Nanobody substitutions against a Clostridium DUF6881 domain

This site on a DUF6881 domain-containing protein from Clostridium posed a problem of mixed chemistry. Aromatic and aliphatic side chains from strands, loops and helical turns formed a greasy surface bordered by acidic residues. A binder had to cover the nonpolar part while accommodating carboxylates that are costly to strip of water. None of the binders here was made or assayed, and every structure and binding effect is a computed prediction.

Target sequence: MEYVKYIWIHNFEDEPILIYSELDKERNETRKVEFYKNGKTGCATDRMKHHTFLGLEPMPSIEQINEFEEFFAIPISNEEFEIVWKENAQKIIEKVHQE

Starting nanobody sequence: QVQLVESGGGLVQAGDSLRLSCAASGRTSSIYAMAWFRQAPGKEREFVAAINWSSGNQYYADSVRGRFTISKDNAKNTVNLRMNSLKSEDTAIYYCAASVDRTSFLFRFPGFYDYWGQGTQVTVSS

Computed backbone of the complex, before any changes:
């Protein structure tokens, strides 16, 4: 698994400004957390969607994304991703399973 | 199962305006974004503009920002590209593209798009 943080600089109200992605070896998203300017968060897996959804195509490389000035993508550790995931997604997944 | 047909290309002089149109047909309810790309001879296909179908958010390459406007027809599955202040550097085949993927920050990448039109030629003479 690979873990990437994306910062997206823009003025849209309905697009995320910070994205955390878990990628498999083919670079397909397997988990995602998104943050918006207004404090809204979204998270997704292959079986759960909350305010967002997984991409359908392999993610471009970090180098390709960083060619655009409005983006800043960096690799992160599994541990950093898991902290973000637990804080923003875990309760939602647990709530879905209780029903 | 989506078909895209471009129209409106042609030969114009530098400084002129041109409007391209792209009509989507087939199973169009799955479309979340539409875009224009262009390809000049000997160059790779490059992003021009995209529009998120649901939100109406518009995205532009820096080379066309302020000169080109992407828009959609609310009554039809049609996207338009109004190109003002055309330059010889804008000479290319322009392709319409559509995606069912809602990952909007990827709209700049050709691999994001599932469906492509045949292209329409725009030639800007000096």
């Amino acid at each position: 698994m690979e873990y990437v943080k994306y910062i997206w600089i823009h003025n849209f109200e309905d697009e995320p400004i910070l994205i955390y992605s878990e990628l498999d070896k083919e670079r397909n998203e397997t988990r995602k957390v998104e943050f918006y300017k207004n404090g809204k968060t979204g998270c997704a897996t292959d079986r759960m969607k909350h305010h967002t959804f997984l991409g359908l195509e392999p993610m471009p490389s970090i180098e390709q994304i960083n060619e655009f000035e409005e983006f800043f993508a960096i690799p992160i550790s599994n541990e950093e991703f898991e902290i973000v995931w637990k804080e923003n997604a875990q309760k939602i997944i647990e709530k879905v399973h209780q029903e | 199962q989506v078909q895209l047909v471009e129209s409106g290309g042609g030969l114009v002089q530098a400084g002129d305006s041109l409007r391209l149109s792209c009509a989507a047909s087939g199973r169009t309810s799955s479309i979340y974004a539409m875009a224009w790309f262009r390809q000049a001879p000997g160059k790779e296909r490059e992003f021009v503009a995209a529009i998120n179908w649901s939100s109406g958010n518009q995205y532009y390459a820096d080379s066309v920002r302020g000169r080109f406007t992407i828009s959609k027809d609310n009554a039809k599955n049609t996207v338009n590209l109004r190109m003002n202040s055309l330059k010889s550097e804008d000479t290319a085949i322009y392709y319409c593209a559509a995606s069912v993927d809602r990952t909007s920050f990827l709209f700049r990448f050709p691999g994001f798009y599932d469906y492509w039109g045949q292209g329409t030629q725009v030639t800007v003479s000096s």

Numbering runs sequentially along each chain and follows no antibody scheme. In the starting model, the binder's CDR3 laid F105, L106 and F109 on the nonpolar surface, while N57 and Y59 of CDR2 reached target F12 and its acidic neighbours. All substitutions were in the binder, and each variant was compared with its parent, the best design up to that point.

Q58V/T103L was expected to leave binding about the same. Binder position 58 in CDR2 only grazed target F12 with either side chain. In CDR3, T103 had brushed target K32, F53 and G55, and leucine found no stable partner. Binder S104 also lost its hydrogen bond to target E15. The starting design remained the parent.

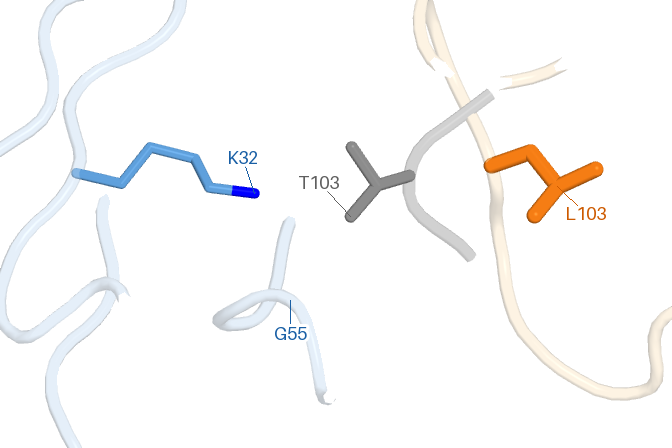
T103L near target K32 and G55, with the old side chain in gray, the new one in orange and target residues in blue. The close-ups each come from a single predicted structure, whose polar contacts are dashed; only those that persist from model to model count as bonds in the text.

D101N/F109L/G111V, all in CDR3, was expected to hurt badly. In the parent, D101 lay against target L56 and hydrogen-bonded to its backbone, F109 covered target P60, Q64, I65 and F68, and G111 skimmed target E57. The variant could not be placed reliably, so the damage could not be traced to one substitution.

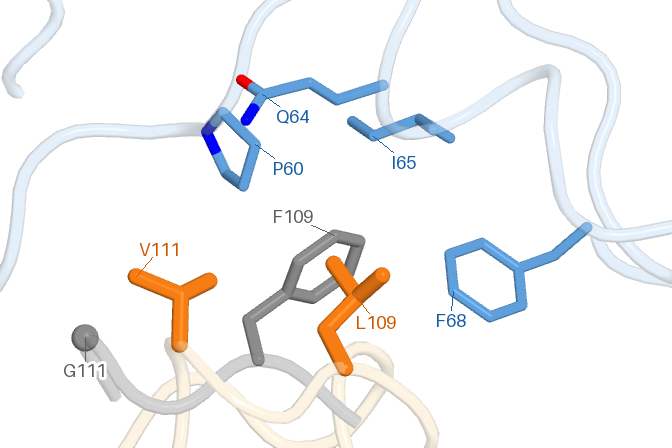
F109L and G111V with target P60, Q64, I65 and F68.

For Q58H/F109I, the expected harm was large. This variant also lacked a trustworthy binding mode. Since binder Q58 made little contact and had tolerated valine, suspicion fell on the exchange of the flat F109 ring for a smaller, branched side chain, although histidine could have contributed.

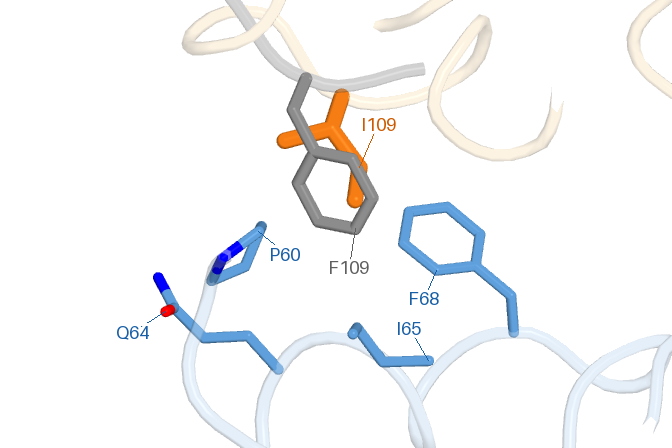
F109I beside target P60, Q64, I65 and F68.

S55R/D101I was expected to hurt. Binder S55 in CDR2 had been at the fringe of target D14, and isoleucine at 101 had no side-chain oxygen to offer the backbone of target L56. The modelled placement was too uncertain to show whether arginine reached the acid.

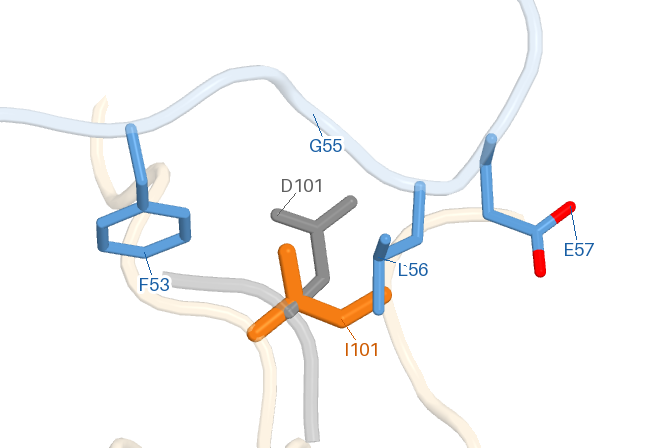
D101I by target F53, G55, L56 and E57.

Y59A/F109I/D114N was also expected to weaken binding. Binder Y59 had rested on target W8 and F12 and hydrogen-bonded to E15, all of which alanine gave up. Binder I109 kept target P60 and F68 but lost Q64 and I65. At the end of CDR3, N114 turned a like-charge approach to target E57 into a hydrogen bond, but any benefit was apparently outweighed.

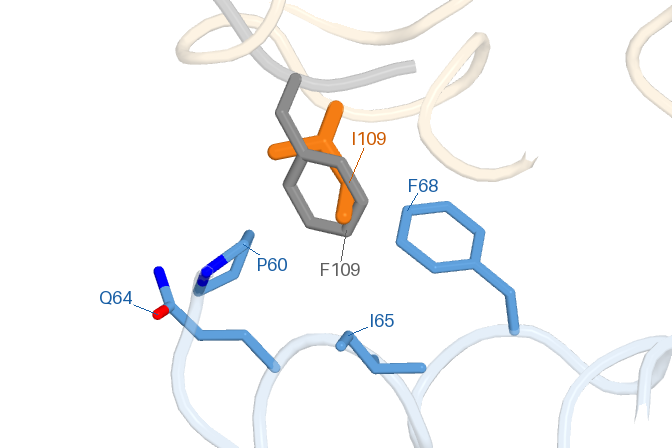
F109I and the target patch of P60, Q64, I65 and F68.

The CDR2 pair S55D/Y59I was expected to hurt. Binder D55 met target D14 but put a negative charge near both D14 and E15. Binder I59 still covered target W8 and F12, without the hydrogen bond to E15, which binder N52 now engaged. Charge repulsion and the loss of tyrosine were both plausible causes.

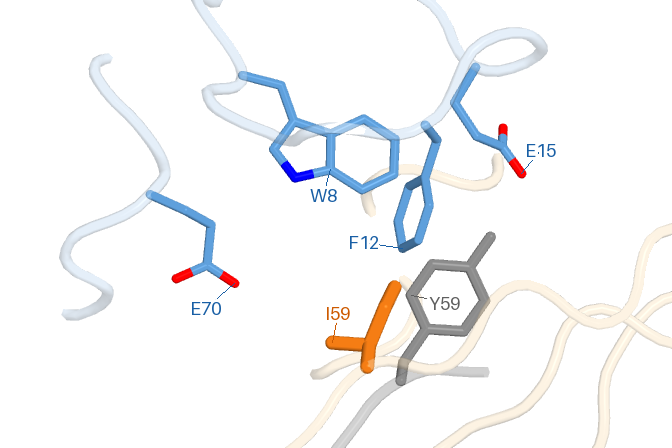
Y59I with target W8, F12, E15 and E70.

W53R/R102H/T103N was expected to help, and it became the parent. Binder position 53 in CDR2 had no lasting target contact before or after. H102 lay against target F53 as arginine had, and added a hydrogen bond to its backbone. N103 replaced threonine's glancing contacts with hydrogen bonds to target E29 and K32, a pairing suited to an amide that can both donate and accept. Binder Y32 in CDR1 also settled against target F53. A better polar fit may explain the gain, but no substitution was tested alone.

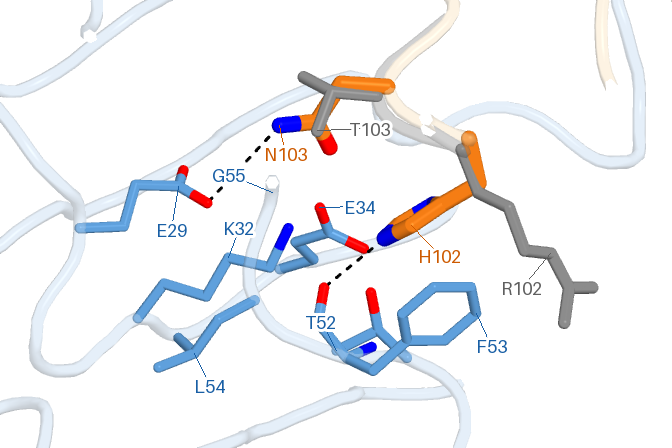
R102H and T103N among target E29, K32, T52, F53 and G55.

Y59F/F109D was expected to hurt severely. Binder F59 stayed on target W8 and F12 but had no hydroxyl for E15, which gained a bond from binder N57. Binder D109 retained only target P60. Putting a carboxylate on a nonpolar patch was probably the greater cost.

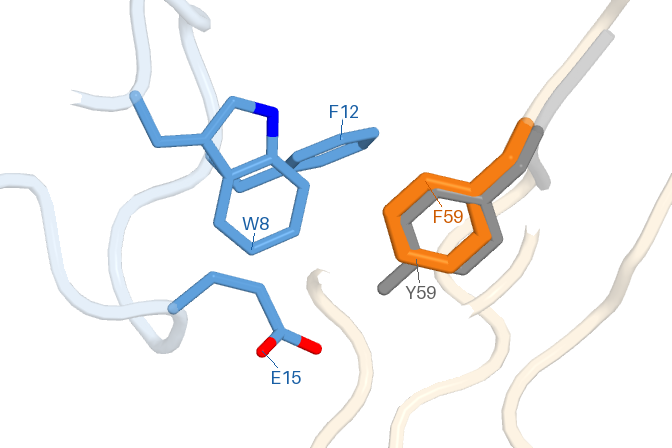
Y59F against target W8, F12 and E15.

A large loss was expected from Y59W/V100T/F109P. Binder W59 covered target W8 and F12, again leaving E15 to binder N57, and position 100 in CDR3 stayed marginal to target L56. P109 reached only target F68, and binder F105 slipped off target I65. Proline may have both uncovered the patch and distorted the loop.

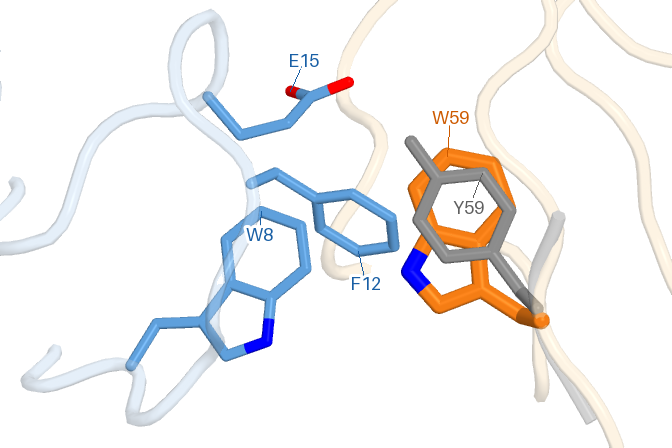
Y59W alongside target W8, F12 and E15.

R108G/F109L was expected to hurt greatly. Binder R108 had stretched along target F68, E70 and F71 and formed a salt bridge with E70, whereas glycine merely brushed F68. Binder L109 held target P60 and F68 but not Q64 or I65. Together the substitutions removed much of the cover on this side of the site.

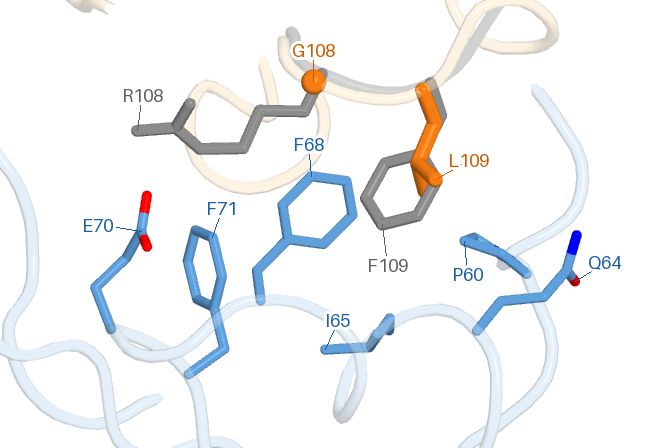
R108G and F109L with target P60, Q64, I65, F68, E70 and F71.

With Y32W/F105A/F109Y, binding was expected to suffer heavily. Binder F105 had filled a hydrophobic pocket made of target Y6, W8, I19, M59, I65 and F71, and alanine reached only W8 and F71. Binder Y109 kept most of the phenylalanine's contacts, while W32 left target F53. Hydrogen bonds from binder H102 to target F53 and from binder N103 to target K32 also disappeared. The emptied pocket was the likeliest cause, though it was not isolated.

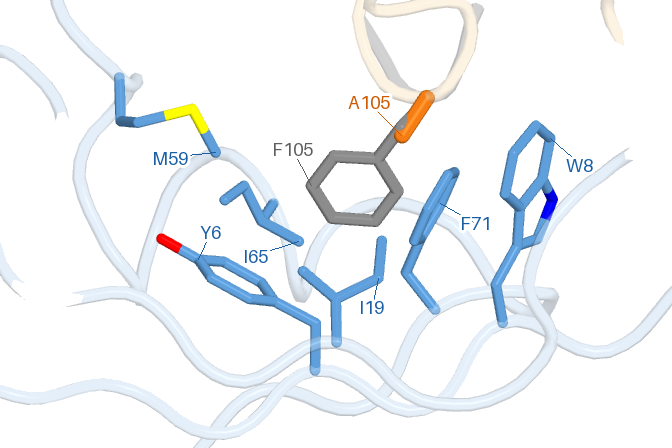
F105A amid target Y6, W8, I19, M59, I65 and F71.

Y59D/S104L/F112P was expected to hurt substantially. It replaced both binder side chains that had hydrogen-bonded to target E15, one with an acid and one with a hydrocarbon, and put proline at a CDR3 position that had just grazed target E57. No dependable complex emerged, so the individual effects were unknown.

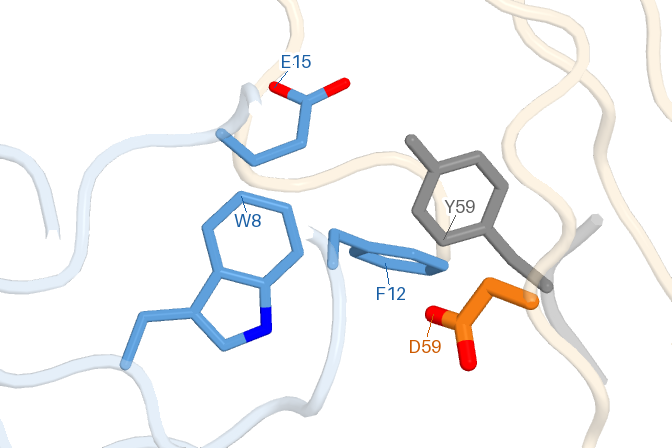
Y59D near target W8, F12 and E15.

S104R alone was expected to hurt. The serine's hydrogen bond to target E15 became a salt bridge, but binder F105 lost target I65, binder Y32 left target F53, and binder H102 lost its bond to that residue's backbone. The long side chain probably displaced the neighbouring loop, costing more than the charge pair returned.

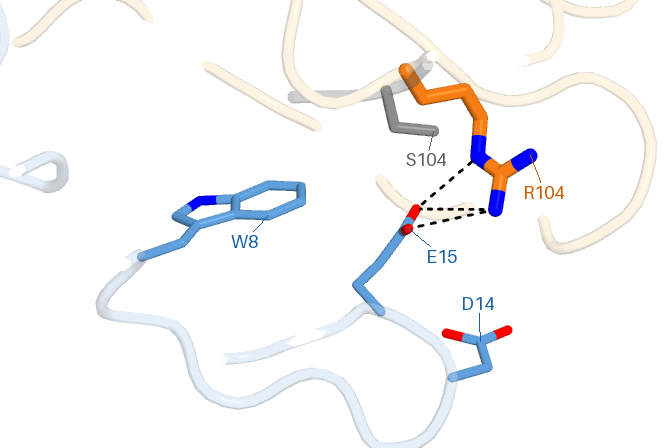
S104R with target W8, D14 and E15.

F107Y alone was expected to help and was carried forward. This CDR3 phenylalanine had made no stable target contact, whereas tyrosine lay against target W8 and E70 and hydrogen-bonded to E70. The hydroxyl plausibly anchored the ring where the aromatic surface met the acidic border. A like-charge approach between binder D62 and target E69 also vanished. The gain came despite the loss of binder Y32's contact with target F53 and binder N103's bond to target K32.

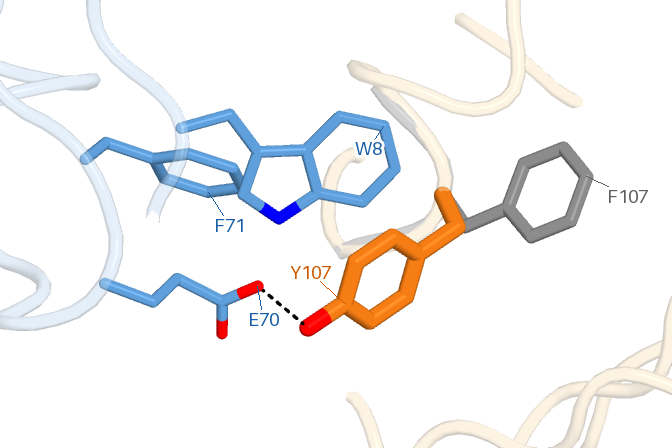
F107Y next to target W8, E70 and F71.

A33M/P110E was expected to improve binding, and it became the next parent. Neither position, in CDR1 and CDR3 respectively, touched the target consistently before or after. Binder N103 came to rest on target G55, while binder H102 lost hydrogen bonds to target T52 and the F53 backbone. The contacts did not explain the gain, and an effect on loop shape was only a possibility.

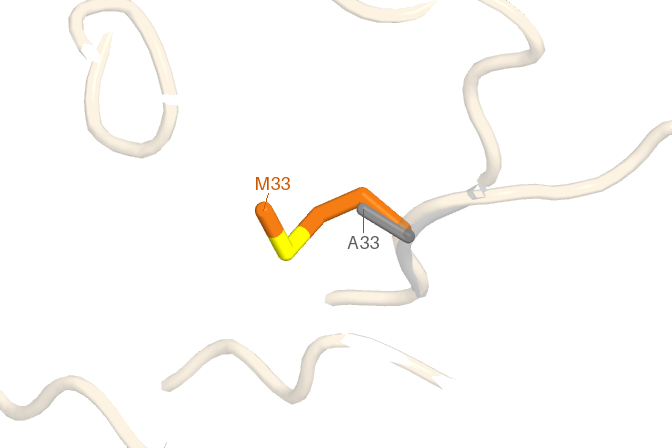
A33M, with no target residue near enough to be drawn.

Y107L by itself was expected to hurt sharply. Leucine kept target W8 but lost both the packing and the hydrogen bond with E70. Binder R108 added packing against E70, but it and F109 lost target F71, and binder D62 again approached target E69. With phenylalanine also less favorable here, the site appeared to want both ring and hydroxyl.

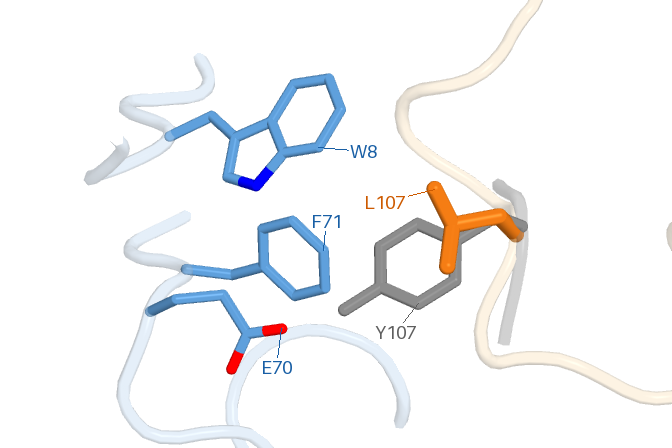
Y107L with target W8, E70 and F71.

Y59S/D101Y/Y107H was expected to do considerable harm. Binder S59 only skimmed target F12 and E70. Binder Y101 lay on target L56 and E57, giving up G55 and the bond to the L56 backbone. Binder H107 kept target W8 but lost E70, suggesting that the shorter polar ring could not stand in for tyrosine. With so much changed, the blame could not be divided.

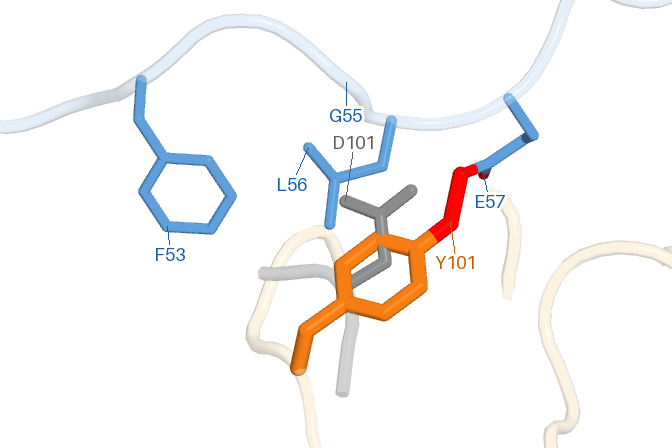
D101Y beside target F53, G55, L56 and E57.

S104D/F109H was expected to hurt. Binder D104 faced target E15 with a like charge where serine had offered a hydrogen bond. Binder H109 covered much the same patch as phenylalanine, gaining target Q64 and losing F71, but with a more polar ring. Binder H102 and N103 regained hydrogen bonds, while F105 lost target I65 and R108 lost target F71. Repulsion and poorer nonpolar packing could both have mattered.

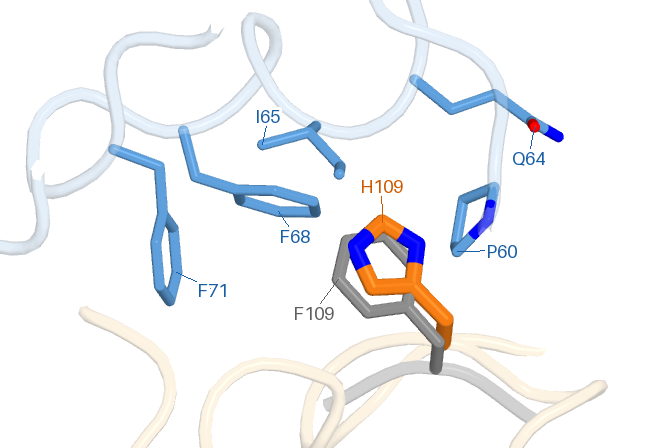
F109H against target P60, Q64, I65, F68 and F71.

D101P alone was expected to weaken binding. Proline lay on target F53 and L56, and a hydrogen bond between the two main chains held L56. Binder Y32, N57 and N103 gained contacts, but H102 left target F53, N103 left target G55, and F105 lost target I65. The rigid ring may have shifted CDR3 out of its preferred fit.

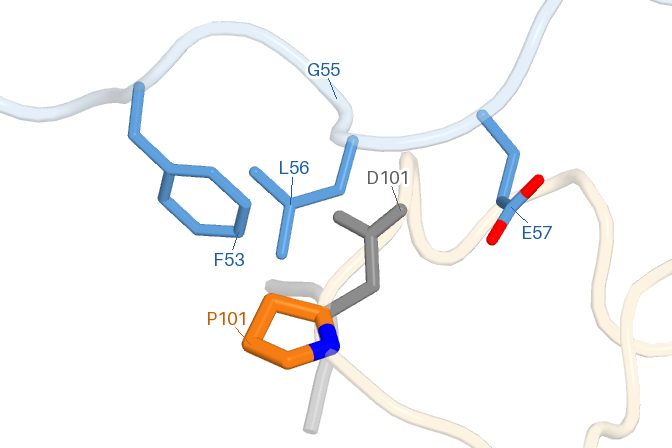
D101P with target F53, G55, L56 and E57.

The best design overall carried A33M/W53R/R102H/T103N/F107Y/P110E. It had a confidently modelled interface and was expected to bind far better than the starting nanobody.

Final sequence: QVQLVESGGGLVQAGDSLRLSCAASGRTSSIYMMAWFRQAPGKEREFVAAINRSSGNQYYADSVRGRFTISKDNAKNTVNLRMNSLKSEDTAIYYCAASVDHNSFLYRFEGFYDYWGQGTQVTVSS

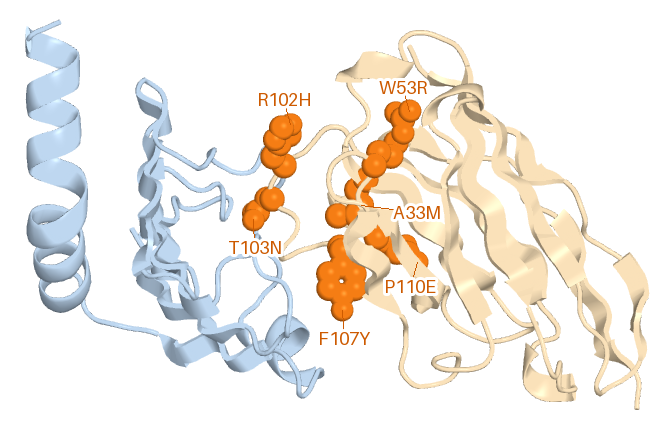
The whole final complex, with the target in pale blue, the binder in pale orange and side chains that differ from the start as orange spheres.

The predictions favored a hydrophobic CDR3 core, with binder F105 in the pocket around target Y6, W8 and I19, L106 on target M59 and P60, and F109 across target P60, I65, F68 and F71. Every variant that replaced F105 or F109 was expected to hurt, although each carried other substitutions too. The clearest single preference was for tyrosine at binder 107, spanning target W8 and E70, beside the salt bridge from binder R108 to E70.

At the border, the models favored a small, neutral hydrogen-bonding residue at binder 104 facing target E15, and aspartate at 101 against the target L56 backbone. They also favored keeping binder Y59 on target W8, F12 and E15, though it was never changed alone. Binder H102 and N103 suited target F53 and G55, but their side of the interface shifted and their new hydrogen bonds did not persist in the final model. The changes to avoid were smaller or charged side chains in the core, acids near target D14 and E15, bulk at binder 104, and proline at 101 or 109. A new salt bridge or hydrogen bond did not rescue the predicted binding of any variant in which F105 lost contact with target I65.